Biochemist: The target is a DUF6036 family nucleotidyltransferase from Halomonas: MVTQSNVPNVEVYVASALDVAISKLGRFGDRDQHDIQALLQLPYVDIGEFERLAREAISYYVGDETRILGNLKVVLDNYHA

The starting minibinder is: SKILGMVNALFRLHTSKGIRDINMDIWLLEGERIHTEFEFRGTEHEAEGSIEEVQARLREILPPESARLLSAALAELHREMVREAQ

Predicted structure:
């Protein structure tokens, strides 16, 4: 996630809606869960791609992978309800 | 309001007093309106409206130099988000 700004003295680094949704799986507080739900309703966001990319990101995770996979399951279950 | 887009942006501001990072969630809404969320000095802030209304709110929250830099960069990003939503 890198972008260029034409504004002097400002660097801007941008993360997409999919990247944001995936990153929120880590902390997964109440606001994060609501944000993920909103992000997944955006017209550009494909639920299948979200799941695929989320699982890929989790596969590189060093630590509590099982907890983050559980968070992903909650999101996917809510989406399909 | 219908949400048309979303990004997270890390704005790294090179101020006369040093580097200030502002991490902001930005939601594009109908009518070129935006909703923004960010933390500054331990306090979470939200601002929603036209780009001008959000910029006015930033001037209330942030030191003058930071508000000026962030406002300019946010306006640039806002234009890009609007263009992509068309």
């Amino acid at each position: 996630m890198v972008t260029q700004s034409n504004v002097p003295n400002v660097e801007v680094y941008v993360a997409s809606a999919l990247d944001v949704a995936i990153s929120k799986l880590g902390r997964f507080g109440d606001r994060d869960q609501h944000d993920i739900q909103a992000l997944l309703q955006l017209p550009y966001v494909d639920i299948g791609e979200f799941e695929r990319l989320a699982r890929e990101a989790i596969s590189y995770y060093v630590g509590d992978e099982t907890r983050i996979l559980g968070n992903l399951k909650v999101v996917l279950d809510n989406y399909h309800a | 309001s219908k949400i048309l887009g979303m990004v997270n942006a890390l704005f790294r501001l090179h101020t006369s007093k040093g580097i200030r990072d502002i991490n902001m969630d930005i939601w594009l809404l109908e009518g070129e309106r935006i909703h923004t969320e960010f933390e500054f000095r331990g306090t979470e802030h939200e601002a929603e409206g036209s780009i001008e209304e959000v910029q006015a709110r930033l001037r209330e929250i942030l030191p003058p130099e930071s508000a000026r830099l962030l406002s300019a960069a946010l306006a640039e990003l806002h234009r890009e988000m609007v263009r992509e939503a068309q």

Structural biologist: Every structure and binding effect here is a computed prediction, not a measurement.

Biochemist: What does L4V+A73L do to the binder?

Structural biologist: It is predicted to diminish binding. Position 4, in the first strand, only grazes target L42 and Y44 either way. In the second helix, leucine 73 extends alanine's contact with target V10 to V7 and V12, but binder E76 loses contacts with target S5 and N6. The added bulk may displace it.

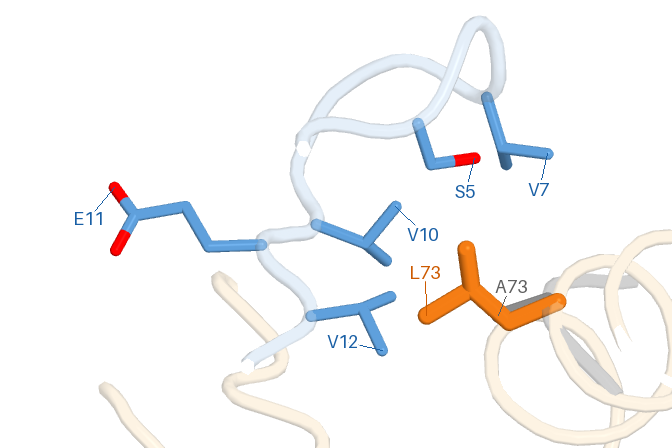
A73L near target V7, V10 and V12, with the old side chain gray, the new one orange and target residues blue. Only one of the repeated predictions is pictured each time, with dashes for its possible hydrogen bonds; the discussion ignores those that don't recur across predictions.

Biochemist: And L4I+L69I?

Structural biologist: The calculation favors it, so it becomes the baseline. Both isoleucines keep the leucines' partners, with 69, in the second helix, against target N9 and V10. Binder F11 gains target V10 and E76 gains V7, while I3 loosens from L42 and H14 loses a hydrogen bond to E11. The branching may improve the fit, but neither replacement can take sole credit.

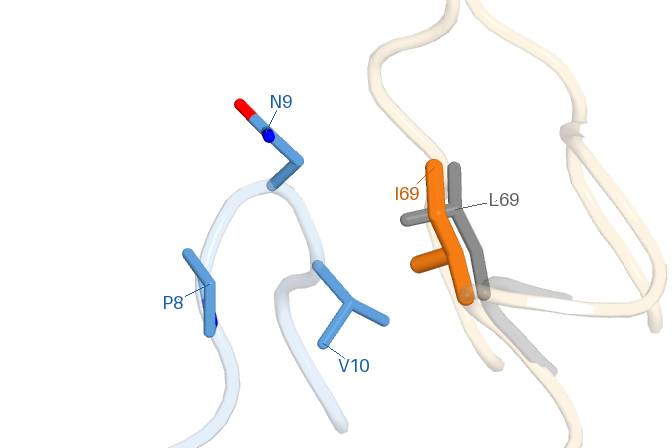
L69I beside target P8, N9 and V10.

Biochemist: What about E37L+E46R, in the third and fourth strands?

Structural biologist: Predicted binding diminishes. Both glutamates form salt bridges with target R31. Leucine cannot, and arginine puts a positive charge beside another, probably turning attraction into repulsion.

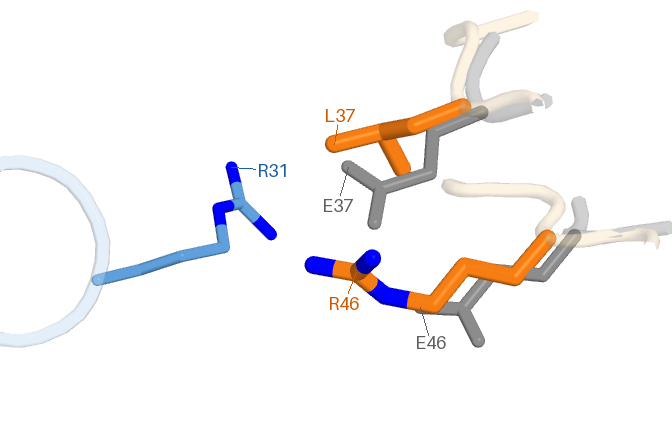
E37L and E46R around target R31.

Biochemist: How does N8I+F11E fare in the first strand?

Structural biologist: It is strongly disfavored, and the calculation finds no reliable binding arrangement. In the baseline, N8 pairs its backbone with target A15, and F11 covers target V10 and V12. A charge against those valines would plausibly be costly, but the new contacts are unknown.

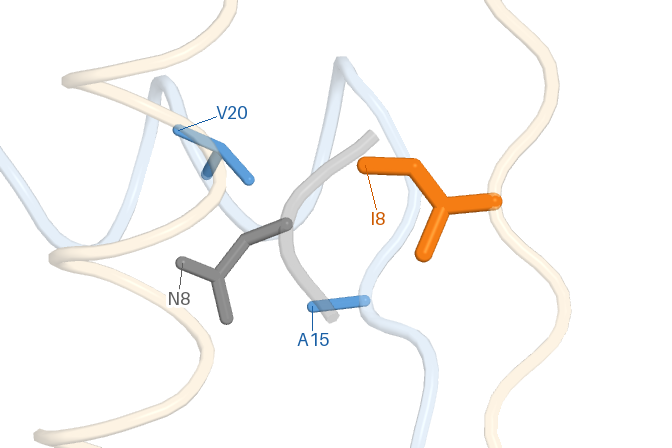
N8I near target A15 and V20, with the variant laid onto the earlier design's pose.

Biochemist: And W27Y+E76T?

Structural biologist: This design is predicted to diminish binding. W27, in the second strand, rests against D35, A38 and L39 on a target helix, where tyrosine makes no stable contact. Threonine gives up E76's hydrogen bonds to target S5 and N6 and merely brushes V7. Both may be too short.

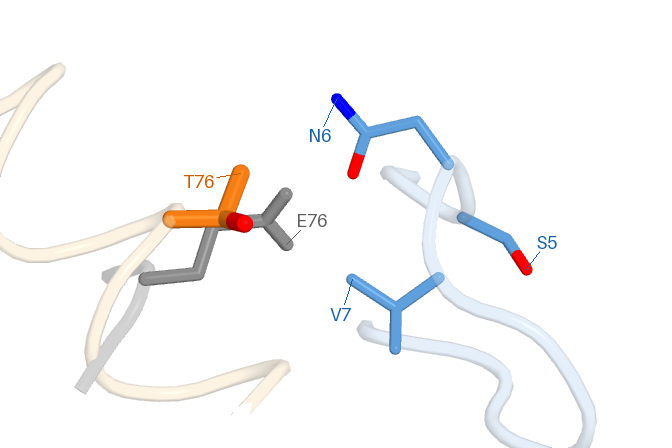
E76T beside target S5, N6 and V7.

Biochemist: What happens with G5R+W27M?

Structural biologist: Predicted binding diminishes sharply. Methionine fails to hold tryptophan's helical patch, perhaps for want of a broad ring. Glycine 5, in the first strand, lightly touches target L42 and Y44, while arginine skims only Y44, adding bulk without a firm partner.

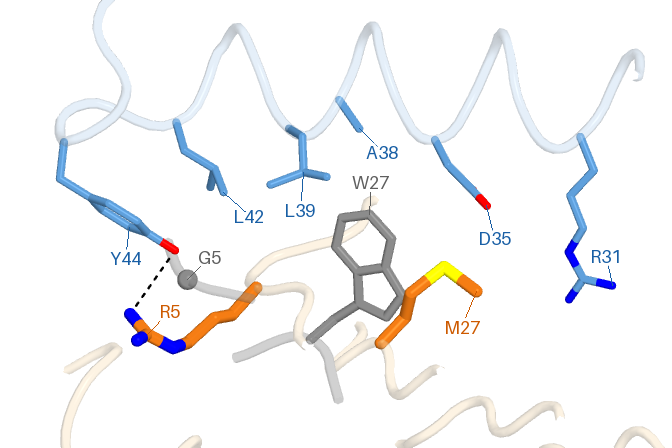
G5R and W27M with target D35, A38, L39, L42 and Y44.

Biochemist: How about G5I+L10Y?

Structural biologist: The calculation disfavors it. In the first strand, tyrosine 10 keeps leucine's backbone pairing and side-chain contact with target Y13. Isoleucine 5 just brushes target Y44, while binder W27 loses L39 and E37 loses its bridge to R31. A side chain at 5 may shift the binder's sheet.

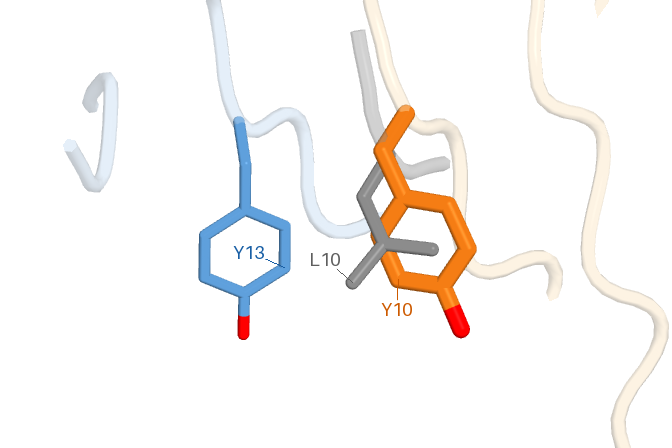
L10Y beside target Y13.

Biochemist: And F11Y+I69S?

Structural biologist: Predicted binding is essentially unchanged, so the baseline stays. Tyrosine keeps target V12 but loses V10, and the small serine only grazes V7 and V10. Binder H14 regains its hydrogen bond to target E11, but that also happens in several disfavored designs, so the contacts don't readily explain this tolerance.

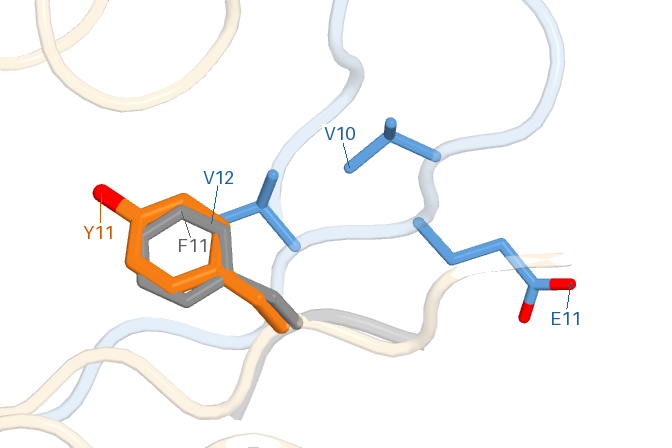
F11Y beside target V10, E11 and V12.

Biochemist: What does W27Y+I69L give?

Structural biologist: It is predicted to diminish binding. Tyrosine again leaves the target helix. Leucine 69 keeps target V10 but loses N9, and binder F11 and E76 lose V10 and V7, respectively. Since even serine at 69 is tolerated alongside F11Y, losing tryptophan is the likelier cause.

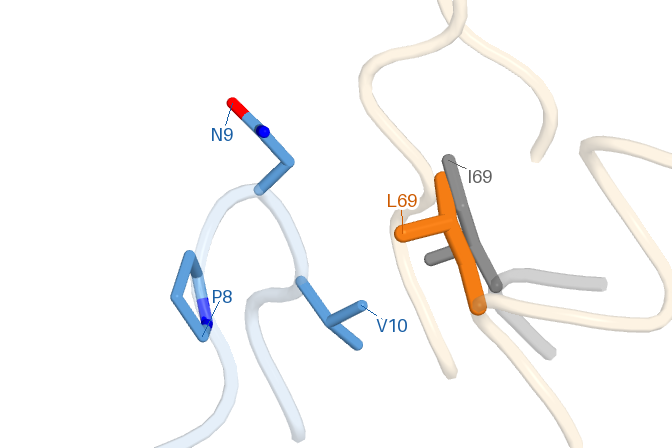
I69L beside target P8, N9 and V10.

Biochemist: What about I3L+L13V?

Structural biologist: This is predicted to boost binding and becomes the baseline. In the opening loop, leucine 3 adds target P43 to light contacts with A38 and L42. In the first strand, valine 13 trades leucine's firm contact with target V10 for glancing ones with N9 and V10. These small shifts don't explain the gain well.

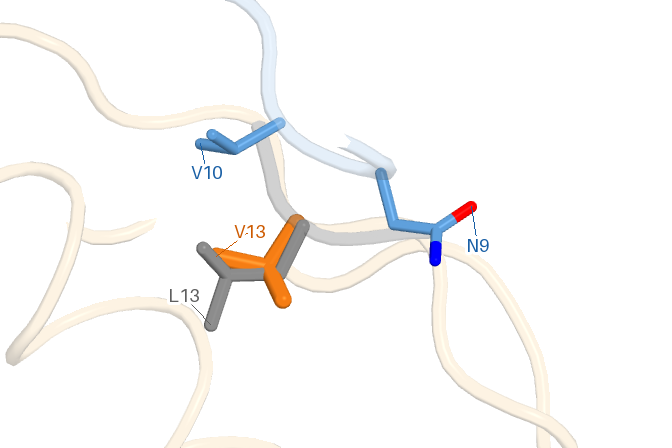
L13V beside target N9 and V10.

Biochemist: And G5N+D25Y?

Structural biologist: The calculation strongly disfavors it. D25, in the second strand, sits near the like charge of target D35; tyrosine removes that pairing and reaches target V20. But asparagine 5 only skims target A17 and L42, binder M6 loses its backbone hydrogen bond to Y44, and W27 loses A38 and L39. Either larger residue could be unseating these neighbors.

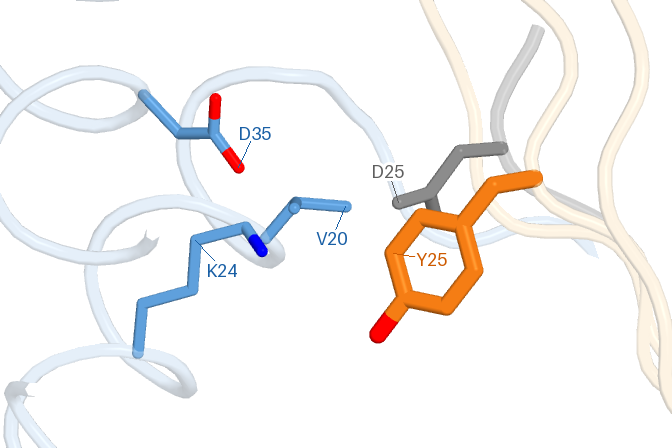
D25Y with target V20, K24 and D35.

Biochemist: How does N8L+V13L do?

Structural biologist: Predicted binding diminishes greatly. Leucine 13 restores contact with target V10, and leucine 8 keeps the backbone bond to A15, but binder M6 loses target A17 and its bond to Y44. Both designs replacing N8 with a hydrophobic residue fare badly, hinting that its small polar side chain matters.

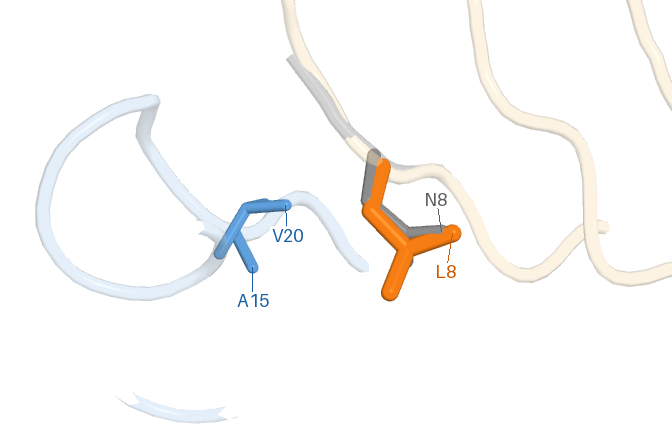
N8L near target A15 and V20.

Biochemist: And D25W+E37Y?

Structural biologist: It is heavily disfavored by the calculation. Tryptophan 25 reaches target V20, while binder M6 loses both V20 and its bond to Y44, and W27 loses A38. The ring may compete for methionine's space. Tyrosine 37 also abandons the salt bridge to target R31 and finds no lasting contact.

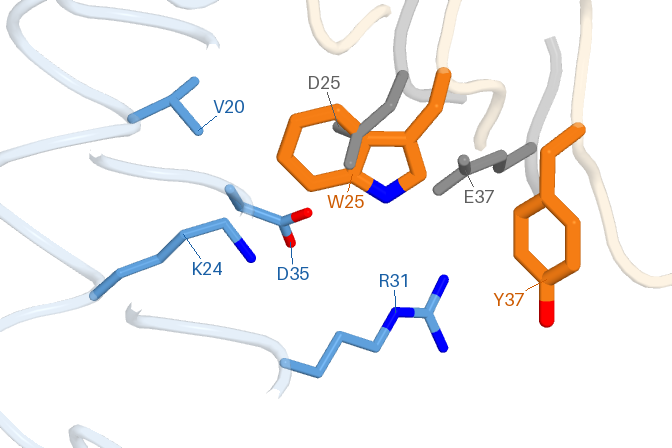
D25W and E37Y with target V20, K24, R31 and D35.

Biochemist: What comes of V13L+D25E?

Structural biologist: Predicted binding hardly moves, and the baseline stands. Leucine again meets target V10. The longer glutamate forms a salt bridge with target K24 but remains near D35, so attraction and repulsion may offset. The tolerance of V13L here points toward N8L as the earlier problem.

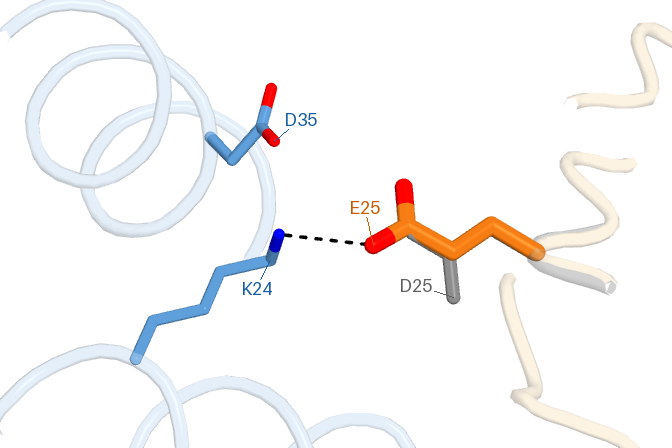
D25E with target K24 and D35.

Biochemist: What about L3I+I4L?

Structural biologist: Restoring these starting residues is predicted to diminish binding. Isoleucine 3 presses more firmly against target L42, yet both positions lose their light touch on P43. That may matter, but such faint contacts are thin evidence.

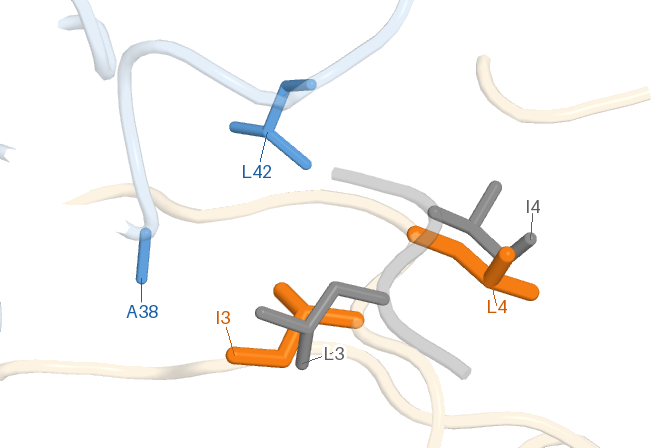
L3I and I4L near target A38 and L42.

Biochemist: And W27P+A73Y?

Structural biologist: Predicted binding diminishes steeply. Proline loses tryptophan's contacts with target A38 and L39, and may distort the strand because it lacks a backbone NH. Tyrosine 73 exchanges target V10 for S5, V7 and V12, while binder E76 loses its hydrogen bond to S5. As with leucine there, crowding seems plausible.

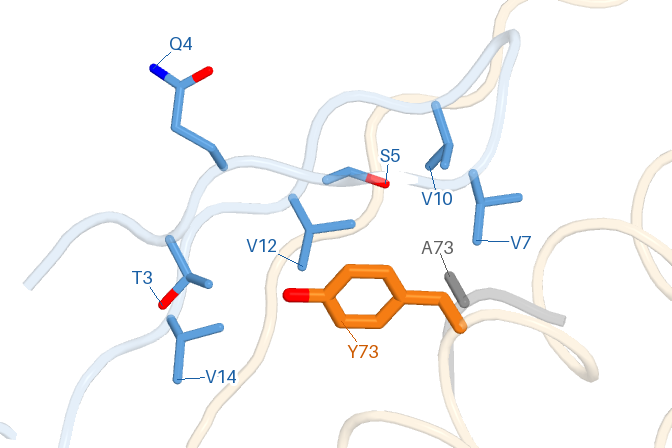
A73Y with target S5, V7, V10 and V12.

Biochemist: How does L3I+L10I fare?

Structural biologist: The calculation disfavors it. Isoleucine 10 preserves the backbone pairing and packing with target Y13, while isoleucine 3 grazes L42 without leucine's reach to A38 and P43. Both designs reverting position 3 lose ground, suggesting that leucine suits it, though neither isolates the effect.

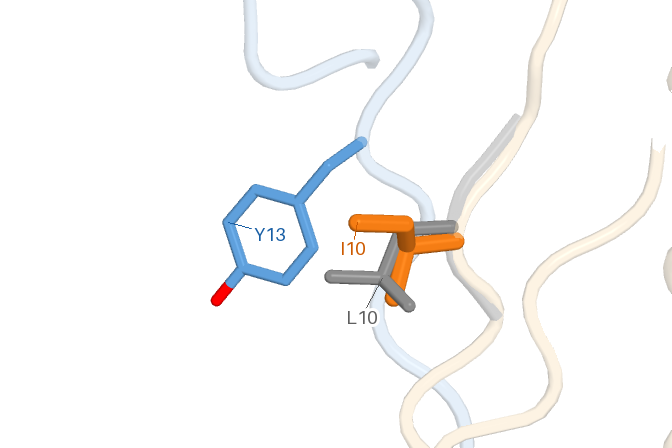
L10I beside target Y13.

Biochemist: Which design is best overall?

Structural biologist: The one carrying I3L+L4I+L13V+L69I, which has a confidently modelled interface and is predicted to bind better than the start: SKLIGMVNALFRVHTSKGIRDINMDIWLLEGERIHTEFEFRGTEHEAEGSIEEVQARLREILPPESARILSAALAELHREMVREAQ

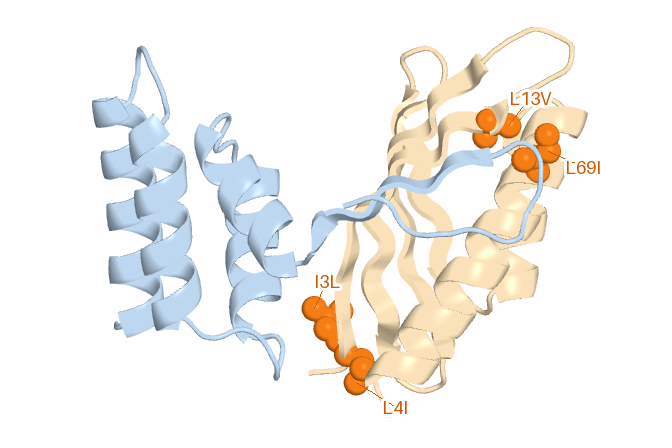
The final complex, with the target pale blue, the binder pale orange and side chains that differ from the start as orange spheres.

Biochemist: What does this target want from a binder?

Structural biologist: The predictions favor a strand whose backbone at binder positions 8, 10, 12 and 14 pairs with target A15, Y13, E11 and N9. Around it go hydrophobic side chains: binder M6 against target A17, V20 and L39, an aromatic at 11 over V12, and W27 on A38 and L39. Binder E37 and E46 supply negative charge for target R31, and E76 offers a long polar reach to S5 and N6.

The favored gains come from subtle hydrophobic swaps, ending with leucine at binder position 3, isoleucine at 4 and 69, and valine at 13. Because replacements come in pairs, individual preferences remain inferences. The predictions favor keeping binder G5 and A73 small, N8 polar and position 25 acidic, and they argue against replacing W27, putting large rings at 25, adding charge at 11 or facing target R31 with a positive residue.